# A nanobody against an AlpA family phage regulatory protein

The nanobody covered a largely helical surface of an AlpA family phage regulatory protein from Gammaproteobacteria. This patch mixed exposed tryptophans with polar and basic side chains and was bordered by short strands.

Target sequence: MPLSEALISISEMTKLVNRNRQTLWSWWNTGKFPSPILQNGKTLGWRESDYIEWLRRNQAQVSVERQVRKAC

Starting nanobody: QVQLQESGGGLVQAGGSLRLSCAASGYALSEYANGWYRQAPGKEREFVAAILTDGDTNYADSVKGRFTISRDNAKNTVYLQMNSLKPEDTAVYYCAAVDSDDYWTYYWGQGTQVTVSS

In silico complex, binder last:
Amino acid sequence: MPLSEALISISEMTKLVNRNRQTLWSWWNTGKFPSPILQNGKTLGWRESDYIEWLRRNQAQVSVERQVRKAC
Amino acid sequence: QVQLQESGGGLVQAGGSLRLSCAASGYALSEYANGWYRQAPGKEREFVAAILTDGDTNYADSVKGRFTISRDNAKNTVYLQMNSLKPEDTAVYYCAAVDSDDYWTYYWGQGTQVTVSS
Repeated sequence: MPLSEALISISEMTKLVNRNRQTLWSWWNTGKFPSPILQNGKTLGWRESDYIEWLRRNQAQVSVERQVRKAC
Repeated sequence: QVQLQESGGGLVQAGGSLRLSCAASGYALSEYANGWYRQAPGKEREFVAAILTDGDTNYADSVKGRFTISRDNAKNTVYLQMNSLKPEDTAVYYCAAVDSDDYWTYYWGQGTQVTVSS
């Protein structure tokens, strides 16, 4: 992964998915959320593309469907 | 200083049970998520089970229904009850404490060997 690519931090991700850090941690440990990028044992964050793919595949799809319905 | 010490590993026949203990010092269990990880030779360390500060538990699919994580806050000790053991459960088991800061900083024990013979 190129060093110039910005990552979604844990703090940013908790806001995006509206869950606290422990819940997010348990989600990725149990396979319910994409694995973050690690460097030297530190969790740096997620690629935006991994988050968008997760959003399309999982329960966050309900929020997207609501937004599409309102636009109609 | 956060310190973790595992115990309870050993050799057991398939179908058997073991109980691992992790004595924690330098923090209270209510401050960190606690978990068990394992590493078989030539493989990456993998998640096994966790207990969150609120008491919620989570398990890897490969151990659900067979392993149970629990804790005793008064003794500052985390346990992993392992039942119906299989040879594929053979690994070094590590206790972990995870700070839920912006990096999910891990603190690890030294590990305890679990060997399941067929």

Residues are numbered sequentially along each chain, not by an antibody scheme, and every mutation was in the binder. Nothing was measured in the lab: structures and effects alike were computed.

## CDR3 beside Trp25 and the strands

The first mutant, Y106E, replaced a tyrosine that lay against the target's Trp25 and hydrogen-bonded to it. Predicted affinity fell, and no reliable binding arrangement emerged. Glutamate may have been a poor substitute for those contacts in this setting.

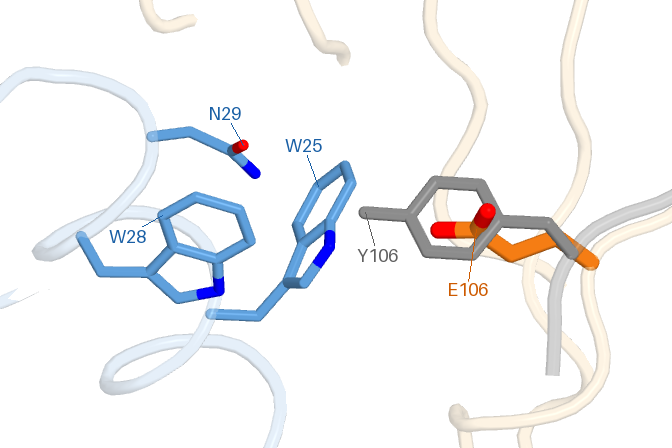
Y106E overlaid on the earlier pose near Trp25, Trp28 and Asn29, with the old side chain gray, the new one orange and target residues blue. Here and below, any dashes link polar atoms that lie close in one sampled model; the text counts only contacts that most of the models share.

Y106F kept the ring that met Trp25 but removed its hydroxyl. This too was a predicted loss, with an uncertain pose. A ring alone was evidently insufficient, so the hydrogen bond may have helped anchor the starting design.

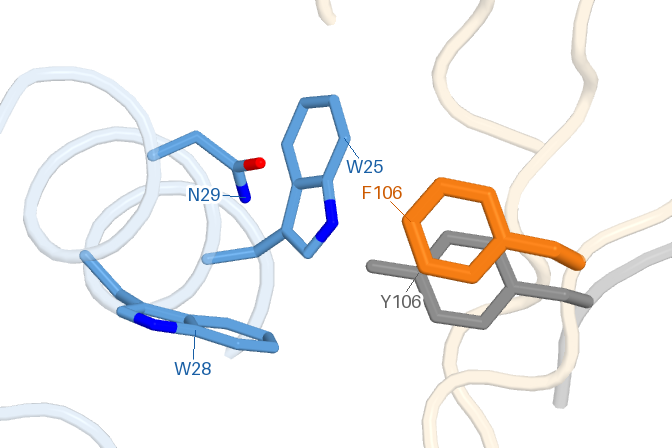
Y106F beside the target's Trp25, Trp28 and Asn29.

Y103I changed a tyrosine that rested on the target's Lys42 and paired its backbone with Thr43. Predicted affinity dropped, and the binder could not be placed with confidence. Isoleucine can make the same backbone bonds, which suggested that the tyrosine side chain mattered too.

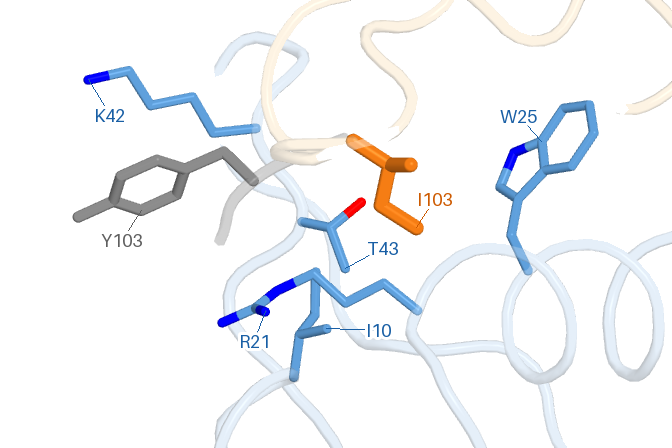
Y103I overlaid on the earlier pose, with the target's Ile10, Arg21, Trp25, Lys42 and Thr43.

## Arg21 and the surrounding surface

D101E lengthened an aspartate that only grazed the target's Ile10 and Arg21. The result was a predicted loss with no dependable pose, which such faint contacts did not explain.

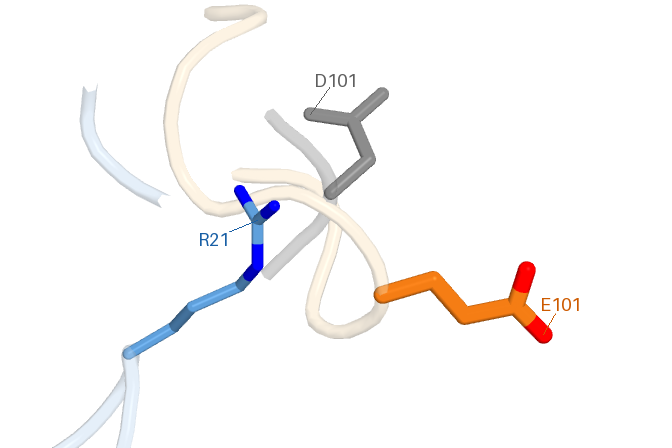
D101E near the target's Arg21.

S100D altered a serine that brushed the target's Arg21 and Gln22. Predicted affinity rose, making this the best design so far. Asp100 settled against Arg21, and its negative charge plausibly suited the arginine, although no salt bridge appeared in this model.

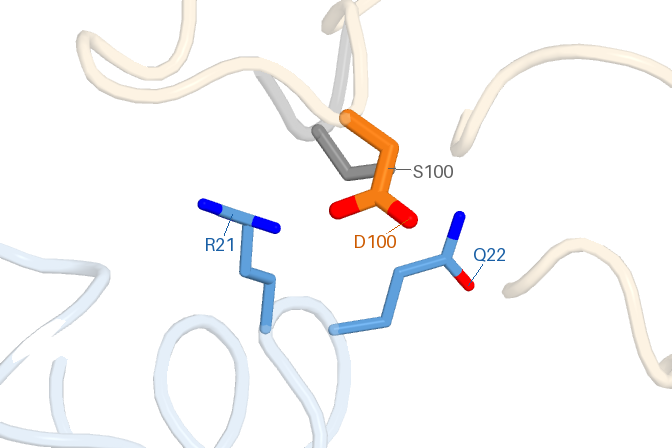
S100D beside the target's Arg21 and Gln22.

With Asp100 in place, D102Y replaced the aspartate that formed a salt bridge with Arg21. Predicted affinity fell. Tyr102 only skimmed the target's Ser9, Ile10 and Arg21. The binder's Asp100 took over the bridge, its Asn58 bonded to the target's Ser26, and its Tyr103 reached Leu44, but these additions apparently did not compensate.

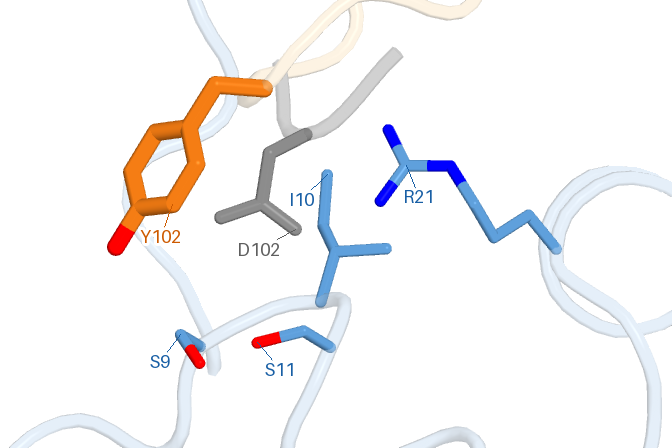
D102Y with the target's Ser9, Ile10, Ser11 and Arg21.

Y103W enlarged the ring that lay on the target's Lys42, where the backbone paired with Thr43. It gave a predicted loss, although Trp103 kept those contacts. Elsewhere, the binder's Tyr37 gained a hydrogen bond to the target's Asn29 while Asn58 left Thr30. The larger ring may have shifted how the binder sat.

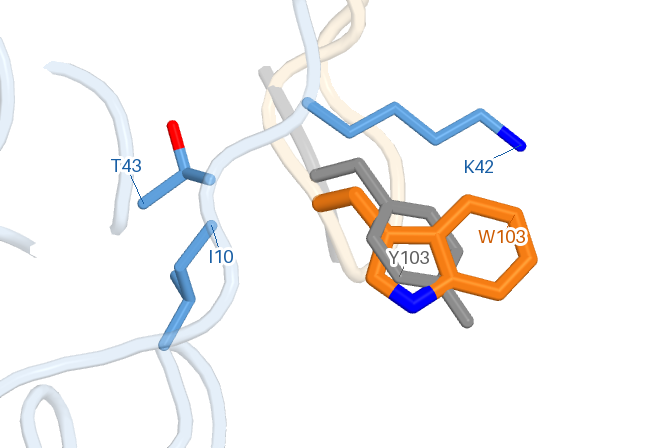
Y103W with the target's Ile10, Lys42 and Thr43.

L52F+D100P+T105Y changed a CDR2 leucine lying on the target's Gln22 and Trp25, the aspartate against Arg21, and a threonine without a steady contact. Predicted affinity fell sharply, leaving no trustworthy pose. Added bulk, lost charge or proline's constraint on the loop could each have contributed.

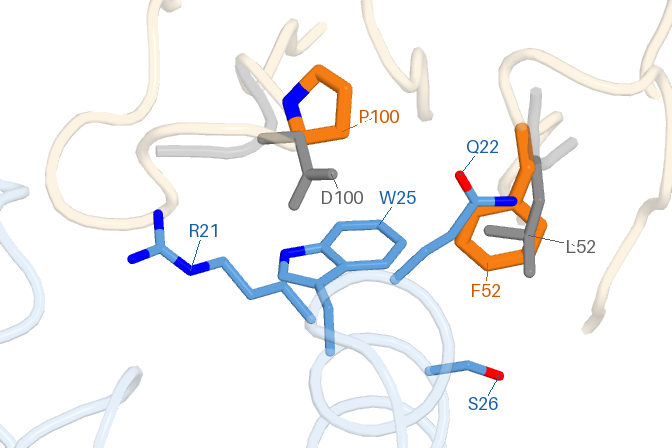
L52F and D100P near the target's Arg21, Gln22, Trp25 and Ser26.

D102E kept the charge of the aspartate bridging to Arg21 but extended its reach. A predicted loss followed. Glu102 made only glancing contact with the target's Ile10 and Arg21, and the bridge again passed to Asp100. Despite new hydrogen bonds from the binder's Tyr37 and Asn58, the shorter aspartate seemed to fit this design better.

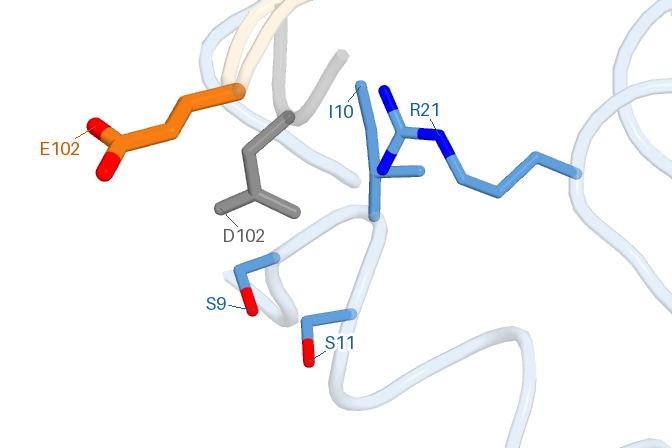
D102E with the target's Ser9, Ile10, Ser11 and Arg21.

Y59W+D100S+Y103W changed a CDR2 tyrosine that grazed the target's Thr30, the aspartate against Arg21, and the tyrosine along Lys42 and Thr43. The predicted loss was large and the pose unresolved. Ser100 and Trp103 had each fared worse in single comparisons, but Trp59's share could not be separated.

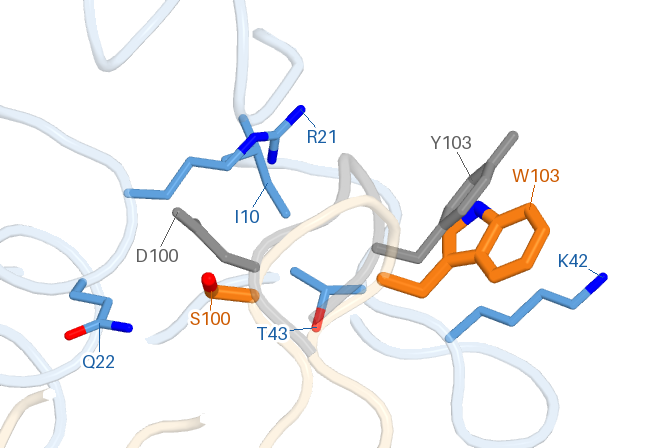
Y103W and D100S near the target's Ile10, Arg21, Gln22, Lys42 and Thr43.

## The helix face around Trp25

The best design so far still carried only S100D. A33F replaced its small CDR1 alanine, which touched the target's Gln22 and Trp25. Predicted affinity rose, and the mutation was kept. Phe33 met the same residues, probably covering them more fully. The binder's Tyr37, Asp54 and Asn58 gained hydrogen bonds to the target's Asn29, Gln22 and Ser26, respectively. Meanwhile, Thr53 lost part of its hold on Gln22, and Asp100 eased off Arg21.

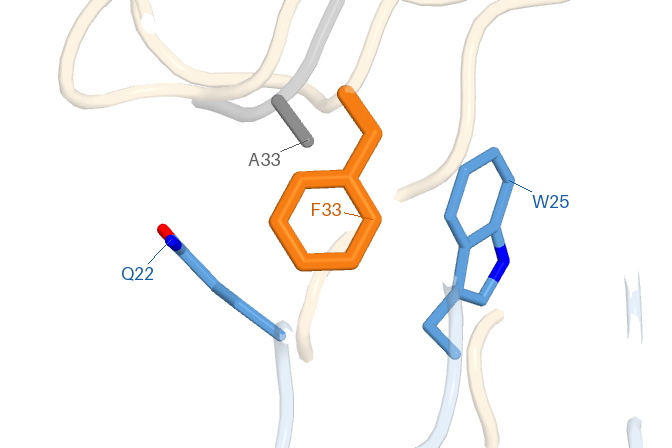
A33F beside the target's Gln22 and Trp25.

W104Y shrank a CDR3 tryptophan nestled among the target's Ile10, Arg21, Leu24, Trp25, Trp28, Thr43 and Trp46. Predicted affinity dropped steeply. Tyr104 hydrogen-bonded to the Arg21 backbone but no longer reached Leu24, Thr43 or Trp46. A new polar bond was apparently poor compensation for underfilling a largely hydrophobic pocket.

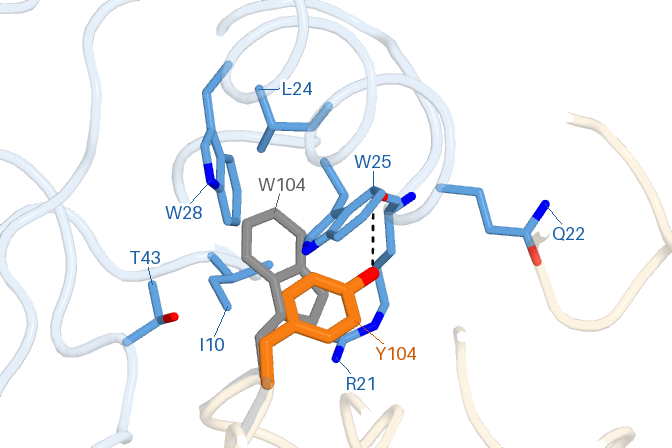
W104Y among the target's Ile10, Arg21, Gln22, Leu24, Trp25, Trp28 and Thr43.

L52G removed the side chain that covered the target's Gln22 and Trp25. It brought a predicted loss. Gly52 scarcely reached Gln22 and left Trp25 altogether. Although the binder's Thr53 and Asp100 regained contacts, the missing nonpolar cover probably counted for more.

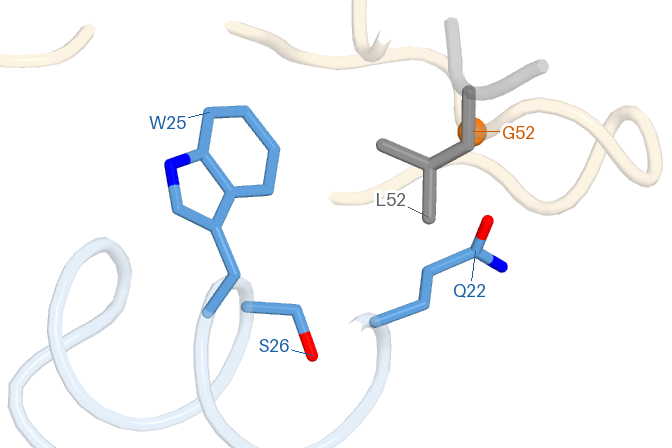
L52G near the target's Gln22, Trp25 and Ser26.

## The strands and the rim

Y106A trimmed a tyrosine whose surroundings had changed. In the design carrying S100D+A33F, it hydrogen-bonded to the target's Trp25, lay on Leu38 and Gly41, and paired its backbone with Gly41. The mutant showed a predicted gain and became the best design so far. Ala106 kept only the backbone bond. The contacts did not explain the gain, but that bond, absent at the start, may have made the tyrosine dispensable.

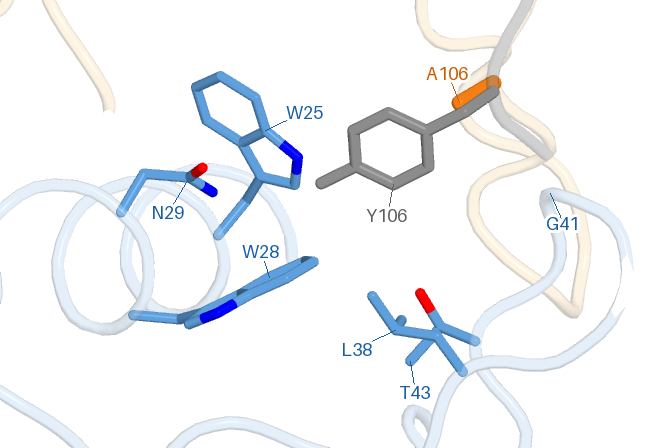
Y106A with the target's Trp25, Trp28, Asn29, Leu38, Gly41 and Thr43.

Y103W was then made in this newer design, where the tyrosine still lay on the target's Lys42 and paired with Thr43. This time predicted affinity fell heavily, and no convincing pose remained. Since isoleucine had also lost here, the site seemed to prefer tyrosine's particular shape over general hydrophobic bulk.

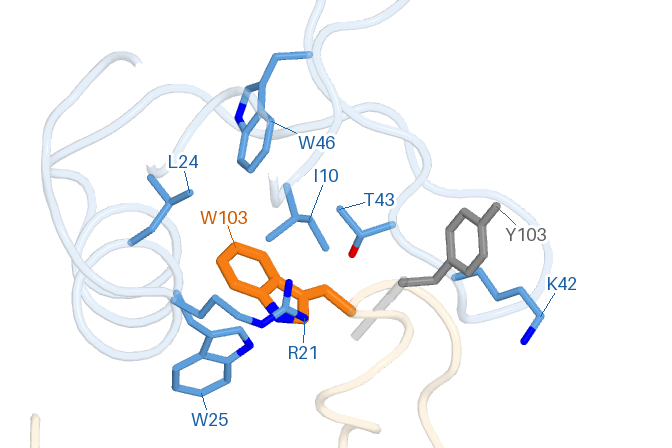
Y103W overlaid on the earlier pose, with the target's Ile10, Arg21, Leu24, Trp25, Lys42, Thr43 and Trp46.

D54L+D102Y+A106E changed a CDR2 aspartate hydrogen-bonded to the target's Gln22, an aspartate that by now only brushed Ile10 and Arg21, and the alanine paired with Gly41. Predicted affinity rose, and all three were kept. Leu54 had no steady contact, Tyr102 skimmed the target's Ser9, Ile10, Ser11 and Arg21, and Glu106 kept the backbone bond while resting on Gly41. The binder's Tyr103 reached Leu44 and gave up a bond to Thr43, though their backbones stayed paired.

No single mutation could be credited. Tyr102 and Glu106 had each lost earlier, when they displaced a salt bridge or contacts with Trp25. Here those interactions were already gone, so the substitutions may have cost less.

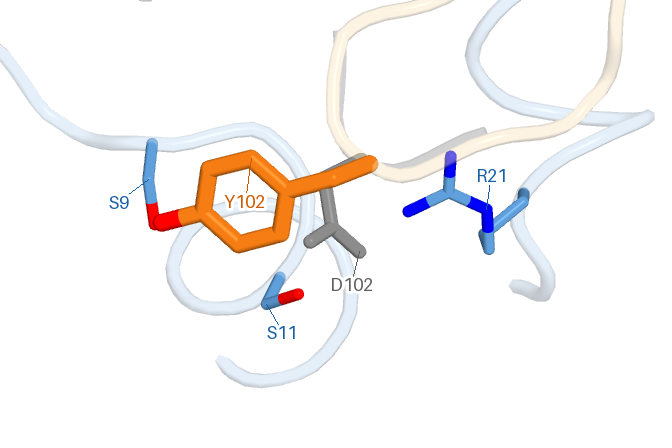
D102Y near the target's Ser9, Ser11 and Arg21.

## The interface as a whole

That last mutant was the best overall, carrying A33F+D54L+S100D+D102Y+Y106E. Its predicted affinity was far above that of the start, and its interface was modelled with confidence.

Final nanobody: QVQLQESGGGLVQAGGSLRLSCAASGYALSEYFNGWYRQAPGKEREFVAAILTLGDTNYADSVKGRFTISRDNAKNTVYLQMNSLKPEDTAVYYCAAVDDDYYWTEYWGQGTQVTVSS

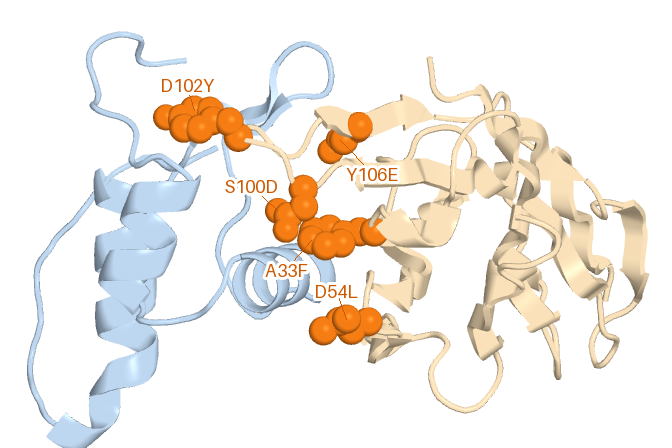
The final complex, with the target pale blue, the binder pale orange and the side chains that differ from the start as orange spheres.

The predictions favored a binder with tryptophan at 104, filling the pocket between the target's helices and Thr43. They favored nonpolar cover over the target's Trp25, from Phe33 and Leu52 alongside Ala50 and Val98. Along the strands, they preferred tyrosine at 103, with backbone pairing from 103 to Thr43 and from 106 to Gly41. The target's Arg21 was best served by a nearby aspartate, and Asp100 supplied the final salt bridge. The binder's Tyr37, Thr53 and Asn58 added hydrogen bonds along the helix.

The predictions argued against shrinking the binder's Trp104, stripping Leu52, lengthening Asp101, or putting isoleucine or tryptophan at 103. Positions 102 and 106 depended on context, accepting new side chains only in designs where Phe33 and Asp100 were both present.